# Nanobody substitutions against a Lentisphaera MoaD/ThiS family protein

A tryptophan in a loop near the N-terminus is the landmark of this site on a MoaD/ThiS family protein from Lentisphaera. Around it lie a short helix, hydrophobic strand residues and a tail ending in two glycines.

Target: MAHKVKLWGQLKHIAGEEYVEVSGAKTVKELVFHLAEQKTEISEMLLVDGQPNPSILVFVNDNQHLWENPTELQESDAITLMSPIAGG

Starting nanobody: QVQLVESGGGVVQPGRSLRLSCAASGSVDSIFLSGWYRQAPGKQRELVASILSSSGRTNYADSVKGRFTISRDNSKNTMYLQMNSLKPEDTAVYYCYAHLGYEPAPGYDLLLLYWGQGTQVTVSS

Modelled complex:
């Protein structure tokens, strides 16, 4: 099953795309791993020590996904990823 | 540019309540998403609760649902975390945070992250 993942902010600008299609992910964690493999230019933003970077904001259908409460993805879920940078 | 100042932490017995405050100053109208993280000794910082500025929609970690409530007082630019039925596992440093949307040039959008200094919450008998 494929999801069209929206990238926002720094992720979008470094990846060069606003939307990336990710297939075969049943969870947000798997989705992040697959995305990091597909878009190697953003993999160091997405992963820390081989695990999803907890600083990445993930929204599933406009609800913030909580890394402590992983949920299974549904076929129709809309996914948005945002990577913040430190404010001044 | 935003400054965040937490208050309200302390030491309490299990089953008691605390209310944390996070006063925001500066470019507060640009805040898109804000809330609370916590970090217990030896653990990674975890999201506790968040609130979207536009809709007021809230989200909570499963471990605090039904016990904690995030809210805002627009007149004071202050966000609160009401923590009821506290447990020893709630012991942590609590940080308020804010994400600001910022567009320094057309079509070039940034998400800025600001943190408070943290406030200690200790739940022990």
């Amino acid at each position: 099953m494929a999801h069209k993942v929206k990238l926002w902010g720094q992720l979008k600008h470094i990846a060069g795309e606003e939307y990336v299609e990710v297939s075969g992910a049943k969870t947000v964690k798997e989705l992040v791993f697959h995305l990091a493999e597909q878009k190697t230019e953003i993999s160091e933003m997405l992963l820390v020590d081989g695990q999803p970077n907890p600083s990445i904001l993930v929204f599933v259908n406009d609800n913030q996904h909580l890394w402590e409460n992983p949920t299974e993805l549904q076929e129709s879920d809309a996914i948005t990823l945002m990577s913040p940078i430190a404010g001044g | 540019q935003v400054q965040l100042v937490e208050s309200g932490g302390g030491v309490v017995q299990p089953g008691r309540s605390l209310r944390l405050s996070c006063a925001a100053s500066g470019s507060v109208d640009s805040i898109f998403l804000s809330g609370w993280y916590r970090q217990a000794p030896g653990k990674q910082r975890e999201l506790v609760a968040s609130i979207l500025s536009s809709s007021g929609r809230t989200n909570y970690a499963d471990s605090v649902k039904g016990r904690f409530t995030i809210s805002r007082d627009n007149s004071k630019n202050t966000m609160y975390l009401q923590m009821n039925s506290l447990k020893p596992e709630d012991t942590a440093v609590y940080y308020c945070y804010a994400h600001l949307g910022y567009e320094p040039a057309p079509g070039y959008d940034l998400l800025l992250l600001y943190w408070g200094q943290g406030t200690q919450v200790t739940v022990s008998s």

Every structure and effect on binding here came from computation, not experiment. Numbering is sequential along each chain, rather than by an antibody scheme. Each variant was compared with the parent sequence, meaning the best design up to that point, and substitutions always refer to the binder.

## L111F + L113F

With L111F + L113F installed, the nanobody was predicted to be an inferior binder. In the parent, CDR3 residue L111 nestled among target W8, L57, M82 and P84, while L113 rested on P84. Both hydrogen-bonded to the tail's backbone. Phenylalanines may have been too bulky, though the variant could not be placed reliably.

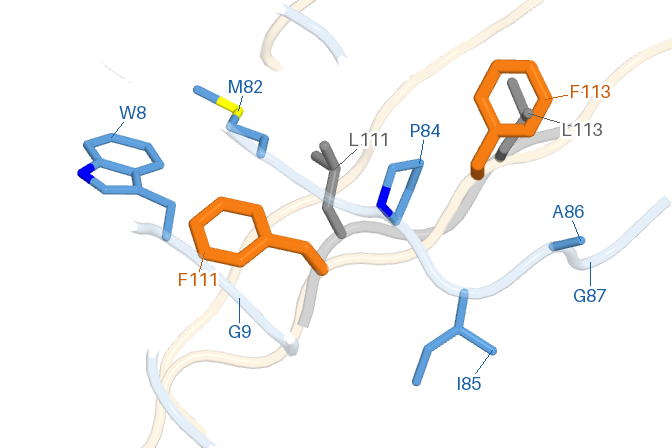
L111F + L113F near target W8, M82, P84 and I85, with old side chains gray, new ones orange and target residues blue. These views use one predicted model apiece and draw its polar contacts as dashes; the text goes by what most predictions agree on, which may be fewer bonds.

## L111Y + Y114E

The predicted effect of L111Y + Y114E was weaker binding. Tyrosine brought bulk and a hydroxyl to L111's greasy niche, while glutamate replaced the CDR3 ring lying against target G87. Either could have hurt, and the new contacts were uncertain.

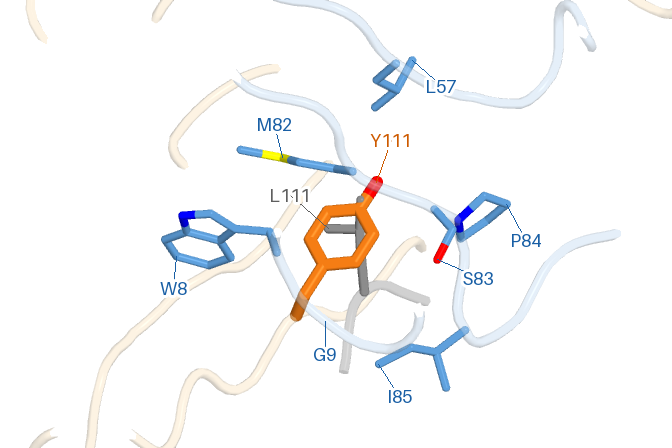
L111Y beside target W8, L57, M82 and P84.

## G107Y + Y114N

When G107Y + Y114N was applied, modelled binding weakened sharply. G107 had only grazed target H13, but glycine may have helped CDR3 turn. Y114 had covered target G87 and hydrogen-bonded to the G88 backbone, a long reach for asparagine. No dependable pose emerged.

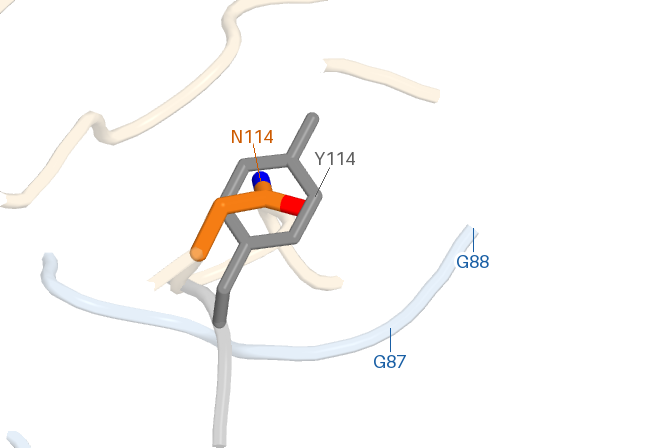
Y114N beside target G87 and G88.

## R57Y + Y97F

R57Y + Y97F weakened predicted binding. R57 in CDR2 had merely brushed target N61, D62 and N63, and Y97 in CDR3 had skimmed Q64. Such faint contacts did not explain the loss, and the variant's placement was doubtful.

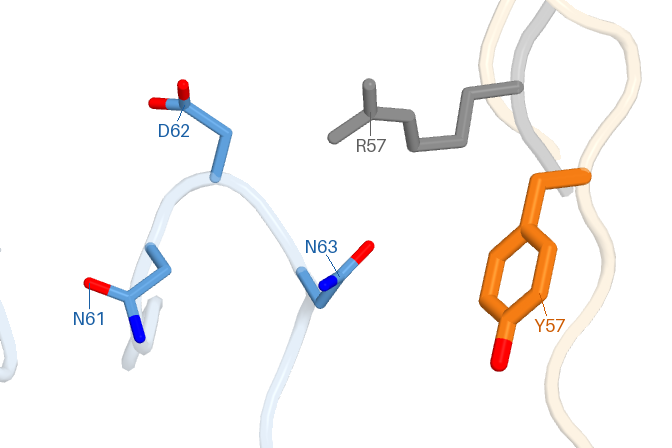
R57Y near target N61, D62 and N63.

## R57E + L113F

Carrying R57E + L113F, the nanobody was computed to be a poorer binder. Glutamate put negative charge near target D62, and phenylalanine again enlarged the side chain over P84. Repulsion and crowding were both plausible, but the structure was too uncertain to tell.

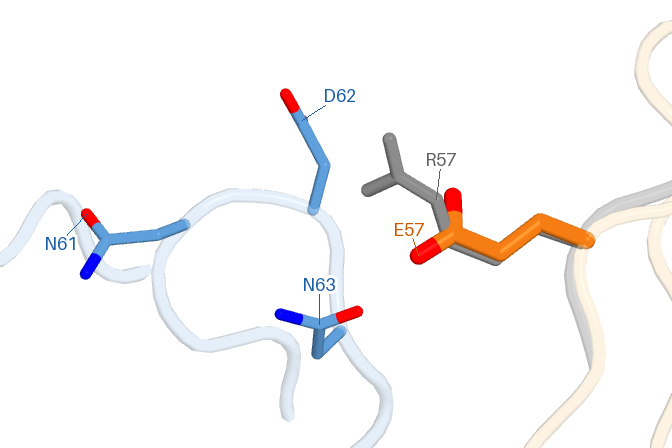
R57E near target N61, D62 and N63, overlaid on the parent's pose.

## N59I + Y114K

The computed result of N59I + Y114K was weaker binding. Binder N59 in CDR2 had leaned on target L66, seemingly a reasonable neighbour for isoleucine. Lysine, however, removed the flat ring over G87. Without a trustworthy pose, neither could be blamed individually.

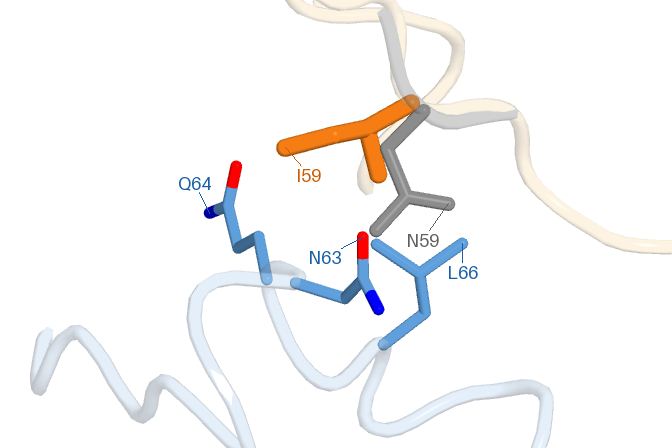
N59I near target N63, Q64 and L66, overlaid on the parent's pose.

## L33S + L113Y

Once L33S + L113Y was introduced, predicted binding fell steeply. Serine probably gave up the hydrophobic contact between L33 in CDR1 and target L57, while tyrosine put another ring beside the tail. The variant's own contacts remained unresolved.

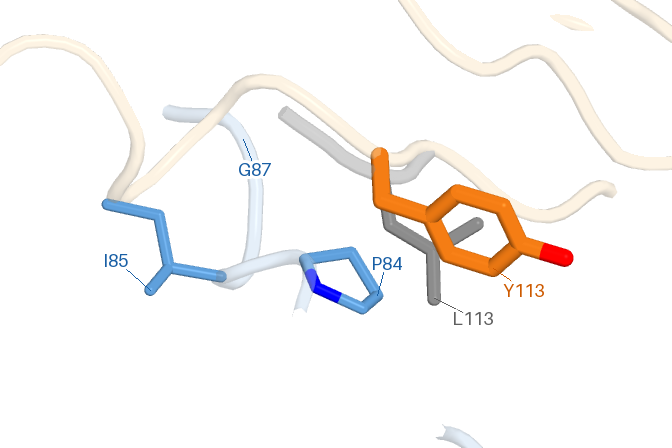
L113Y near target P84, I85 and G87, overlaid on the parent's pose.

## Y97F + L113T

Y97F + L113T reduced modelled binding, leaving no convincing pose. Y97F deleted a hydroxyl near target Q64, and threonine offered P84 less hydrocarbon than leucine had. Both smaller and larger residues at binder position 113 had now fared poorly, suggesting that bulk was not the whole story.

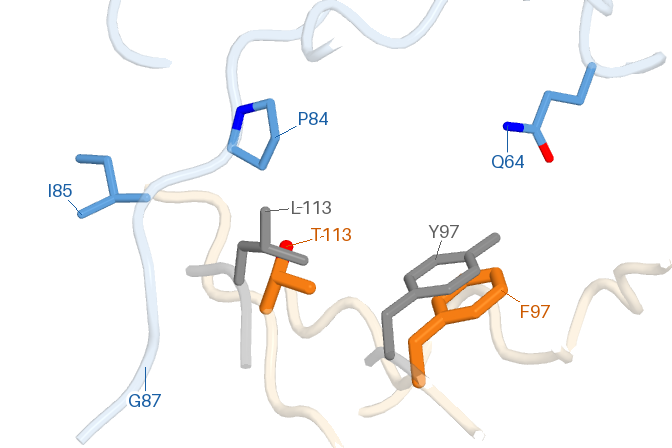
Y97F + L113T with target Q64, P84, I85 and G87.

## D109Q + L111W

With D109Q + L111W, the nanobody was predicted to be a far inferior binder. D109 in CDR3 had formed a salt bridge with target K12 and hydrogen bonds to G9 and H13. Glutamine lacked the charge, and tryptophan may have overfilled L111's niche, although no firm placement supported either inference.

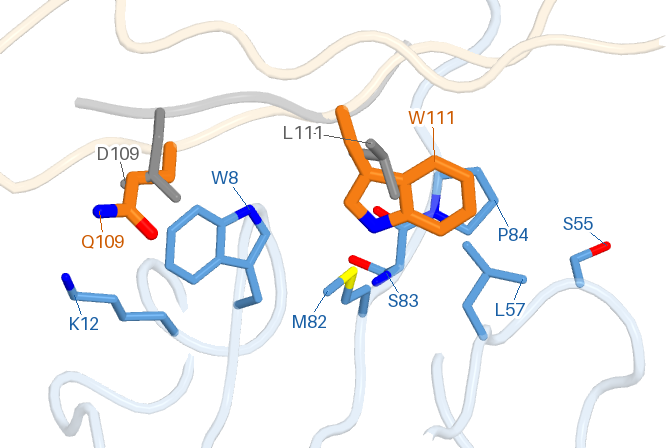
D109Q + L111W with target W8, K12, L57, M82 and P84.

## S50Y + L113H

The modelled effect of S50Y + L113H was a weaker interaction. Little S50 in CDR2 had hydrogen-bonded to target Q64, a geometry tyrosine could hardly copy. Histidine put a polar ring where leucine had met P84. The resulting arrangement was unclear.

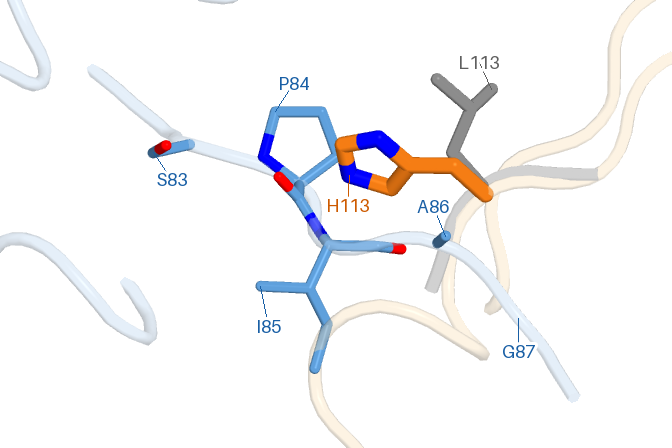
L113H beside target S83 through G87, overlaid on the parent's pose.

## D109N + Y114K

When D109N + Y114K was applied, computed binding declined. Asparagine kept aspartate's shape but could not form the salt bridge to target K12. The ring over G87 also disappeared, so the unreliable model could not single out charge as the cause.

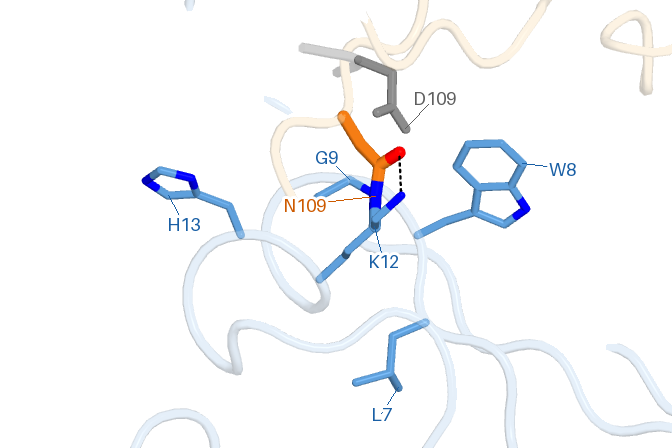
D109N near target W8, G9, K12 and H13.

## L110E + L112E

L110E + L112E weakened predicted binding. Both CDR3 leucines had touched target I85, whose hydrocarbon side chain offers a carboxylate nothing in return for shedding water. That mismatch was a plausible cause, though the pose was indeterminate.

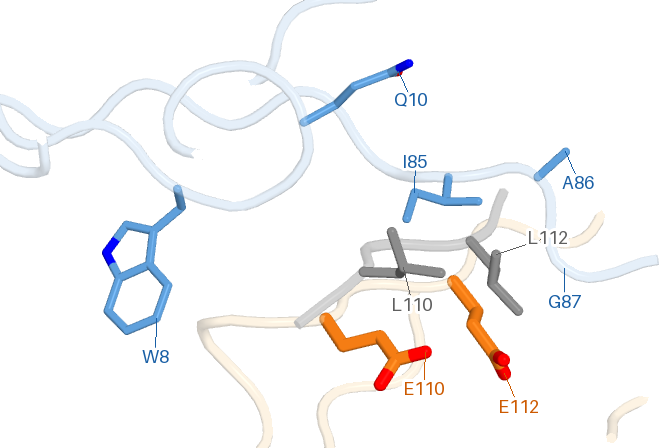
L110E + L112E near target Q10, I85 and G87.

## F32L + D109E

With F32L + D109E installed, the nanobody was predicted to be a superior binder, and it became the parent sequence. In CDR1, F32 had contacted target M82, whereas L32 only grazed W8. E109 kept the K12 salt bridge, the W8 contact and the backbone hydrogen bond to H13. It lay against G9 but lost aspartate's other hydrogen bonds. Retaining the charge probably helped preserve the interface, but the contacts did not explain the gain.

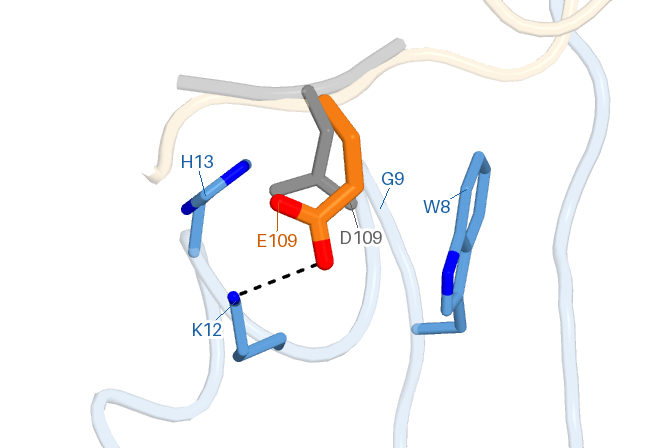
D109E beside target W8, G9, K12 and H13.

## R57Q + G101I

The expected effect of R57Q + G101I was much stronger binding, and both substitutions joined the parent sequence. R57 had by then been hydrogen-bonding to target N63. Q57 stayed against N63 but bonded to the Q64 backbone instead. In CDR3, G101 had scarcely reached target W8, whereas I101 pressed against it.

Elsewhere, binder L32 met M82 and L33 met Q64, while framework D62 lost a hydrogen bond to target N69. Covering the tryptophan and pairing an amide with backbone both made chemical sense, but their contributions were not separated.

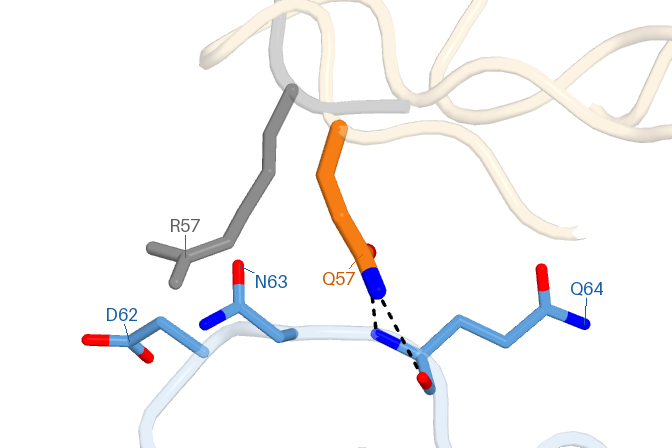
R57Q beside target D62, N63 and Q64.

## L111N + L113N

When L111N + L113N was applied, modelled binding dropped drastically and the pose became unreliable. Asparagine could in principle keep the backbone hydrogen bonds to target I85 and G87. It was a poor match for the hydrophobic niche around L111, however, suggesting that backbone pairing needed side-chain support.

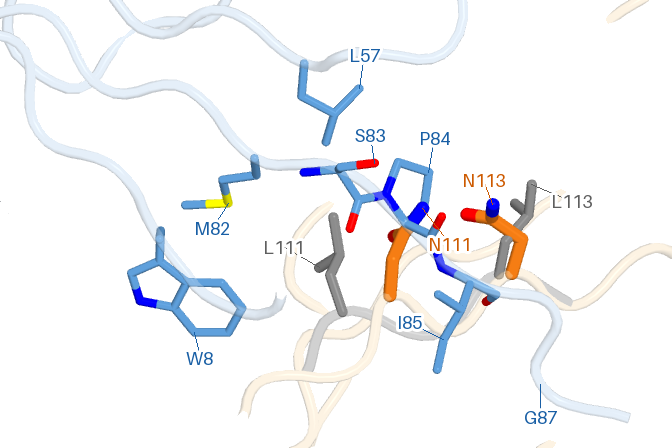
L111N + L113N near target W8, L57, M82, P84 and I85, overlaid on the parent's pose.

## I101D + Y108T

I101D + Y108T greatly weakened predicted binding. Aspartate replaced the hydrocarbon against target W8 with a charge, and threonine removed the CDR3 ring resting on H13. Both probably sacrificed packing, though the new contacts could not be established.

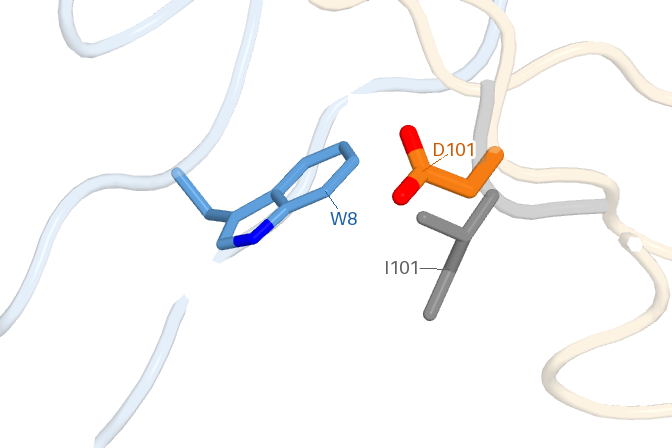
I101D beside target W8.

## The best design and what this target wants

The best design carried F32L + R57Q + G101I + D109E. It was predicted to bind far better than the start, with a confidently modelled interface.

Final nanobody: QVQLVESGGGVVQPGRSLRLSCAASGSVDSILLSGWYRQAPGKQRELVASILSSSGQTNYADSVKGRFTISRDNSKNTMYLQMNSLKPEDTAVYYCYAHLIYEPAPGYELLLLYWGQGTQVTVSS

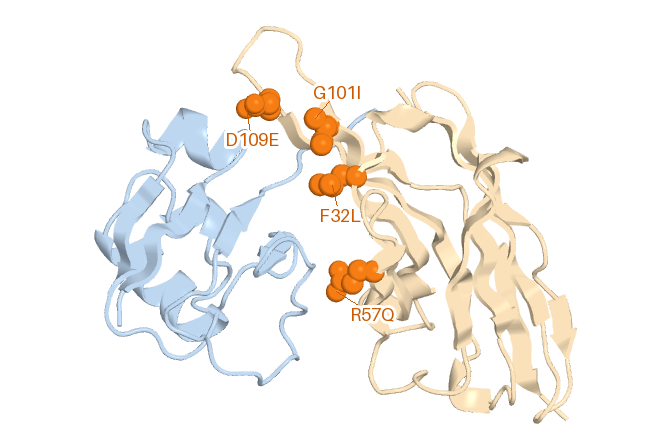
The whole final complex, with the target pale blue, the binder pale orange and side chains differing from the start as orange spheres.

The predictions favored aliphatic side chains on the target's hydrophobic patch: binder L111 among W8, L57, M82 and P84, I101 against W8, L32 on M82 and L33 on L57. Along the tail, they favored leucines at binder positions 110 to 113, with L111 and L113 supplying backbone hydrogen bonds, followed by Y114 over G87.

At the edges, the preferred design had an acid at binder position 109 for target K12, Y108 against H13, and small S50 and neutral Q57 hydrogen-bonding to Q64.

Substitutions were only tried in pairs, so individual preferences remain inferences. The predictions argued against aromatic or polar replacements for L111 and L113, acids facing W8 or I85, neutralizing position 109, and giving up the ring of Y114.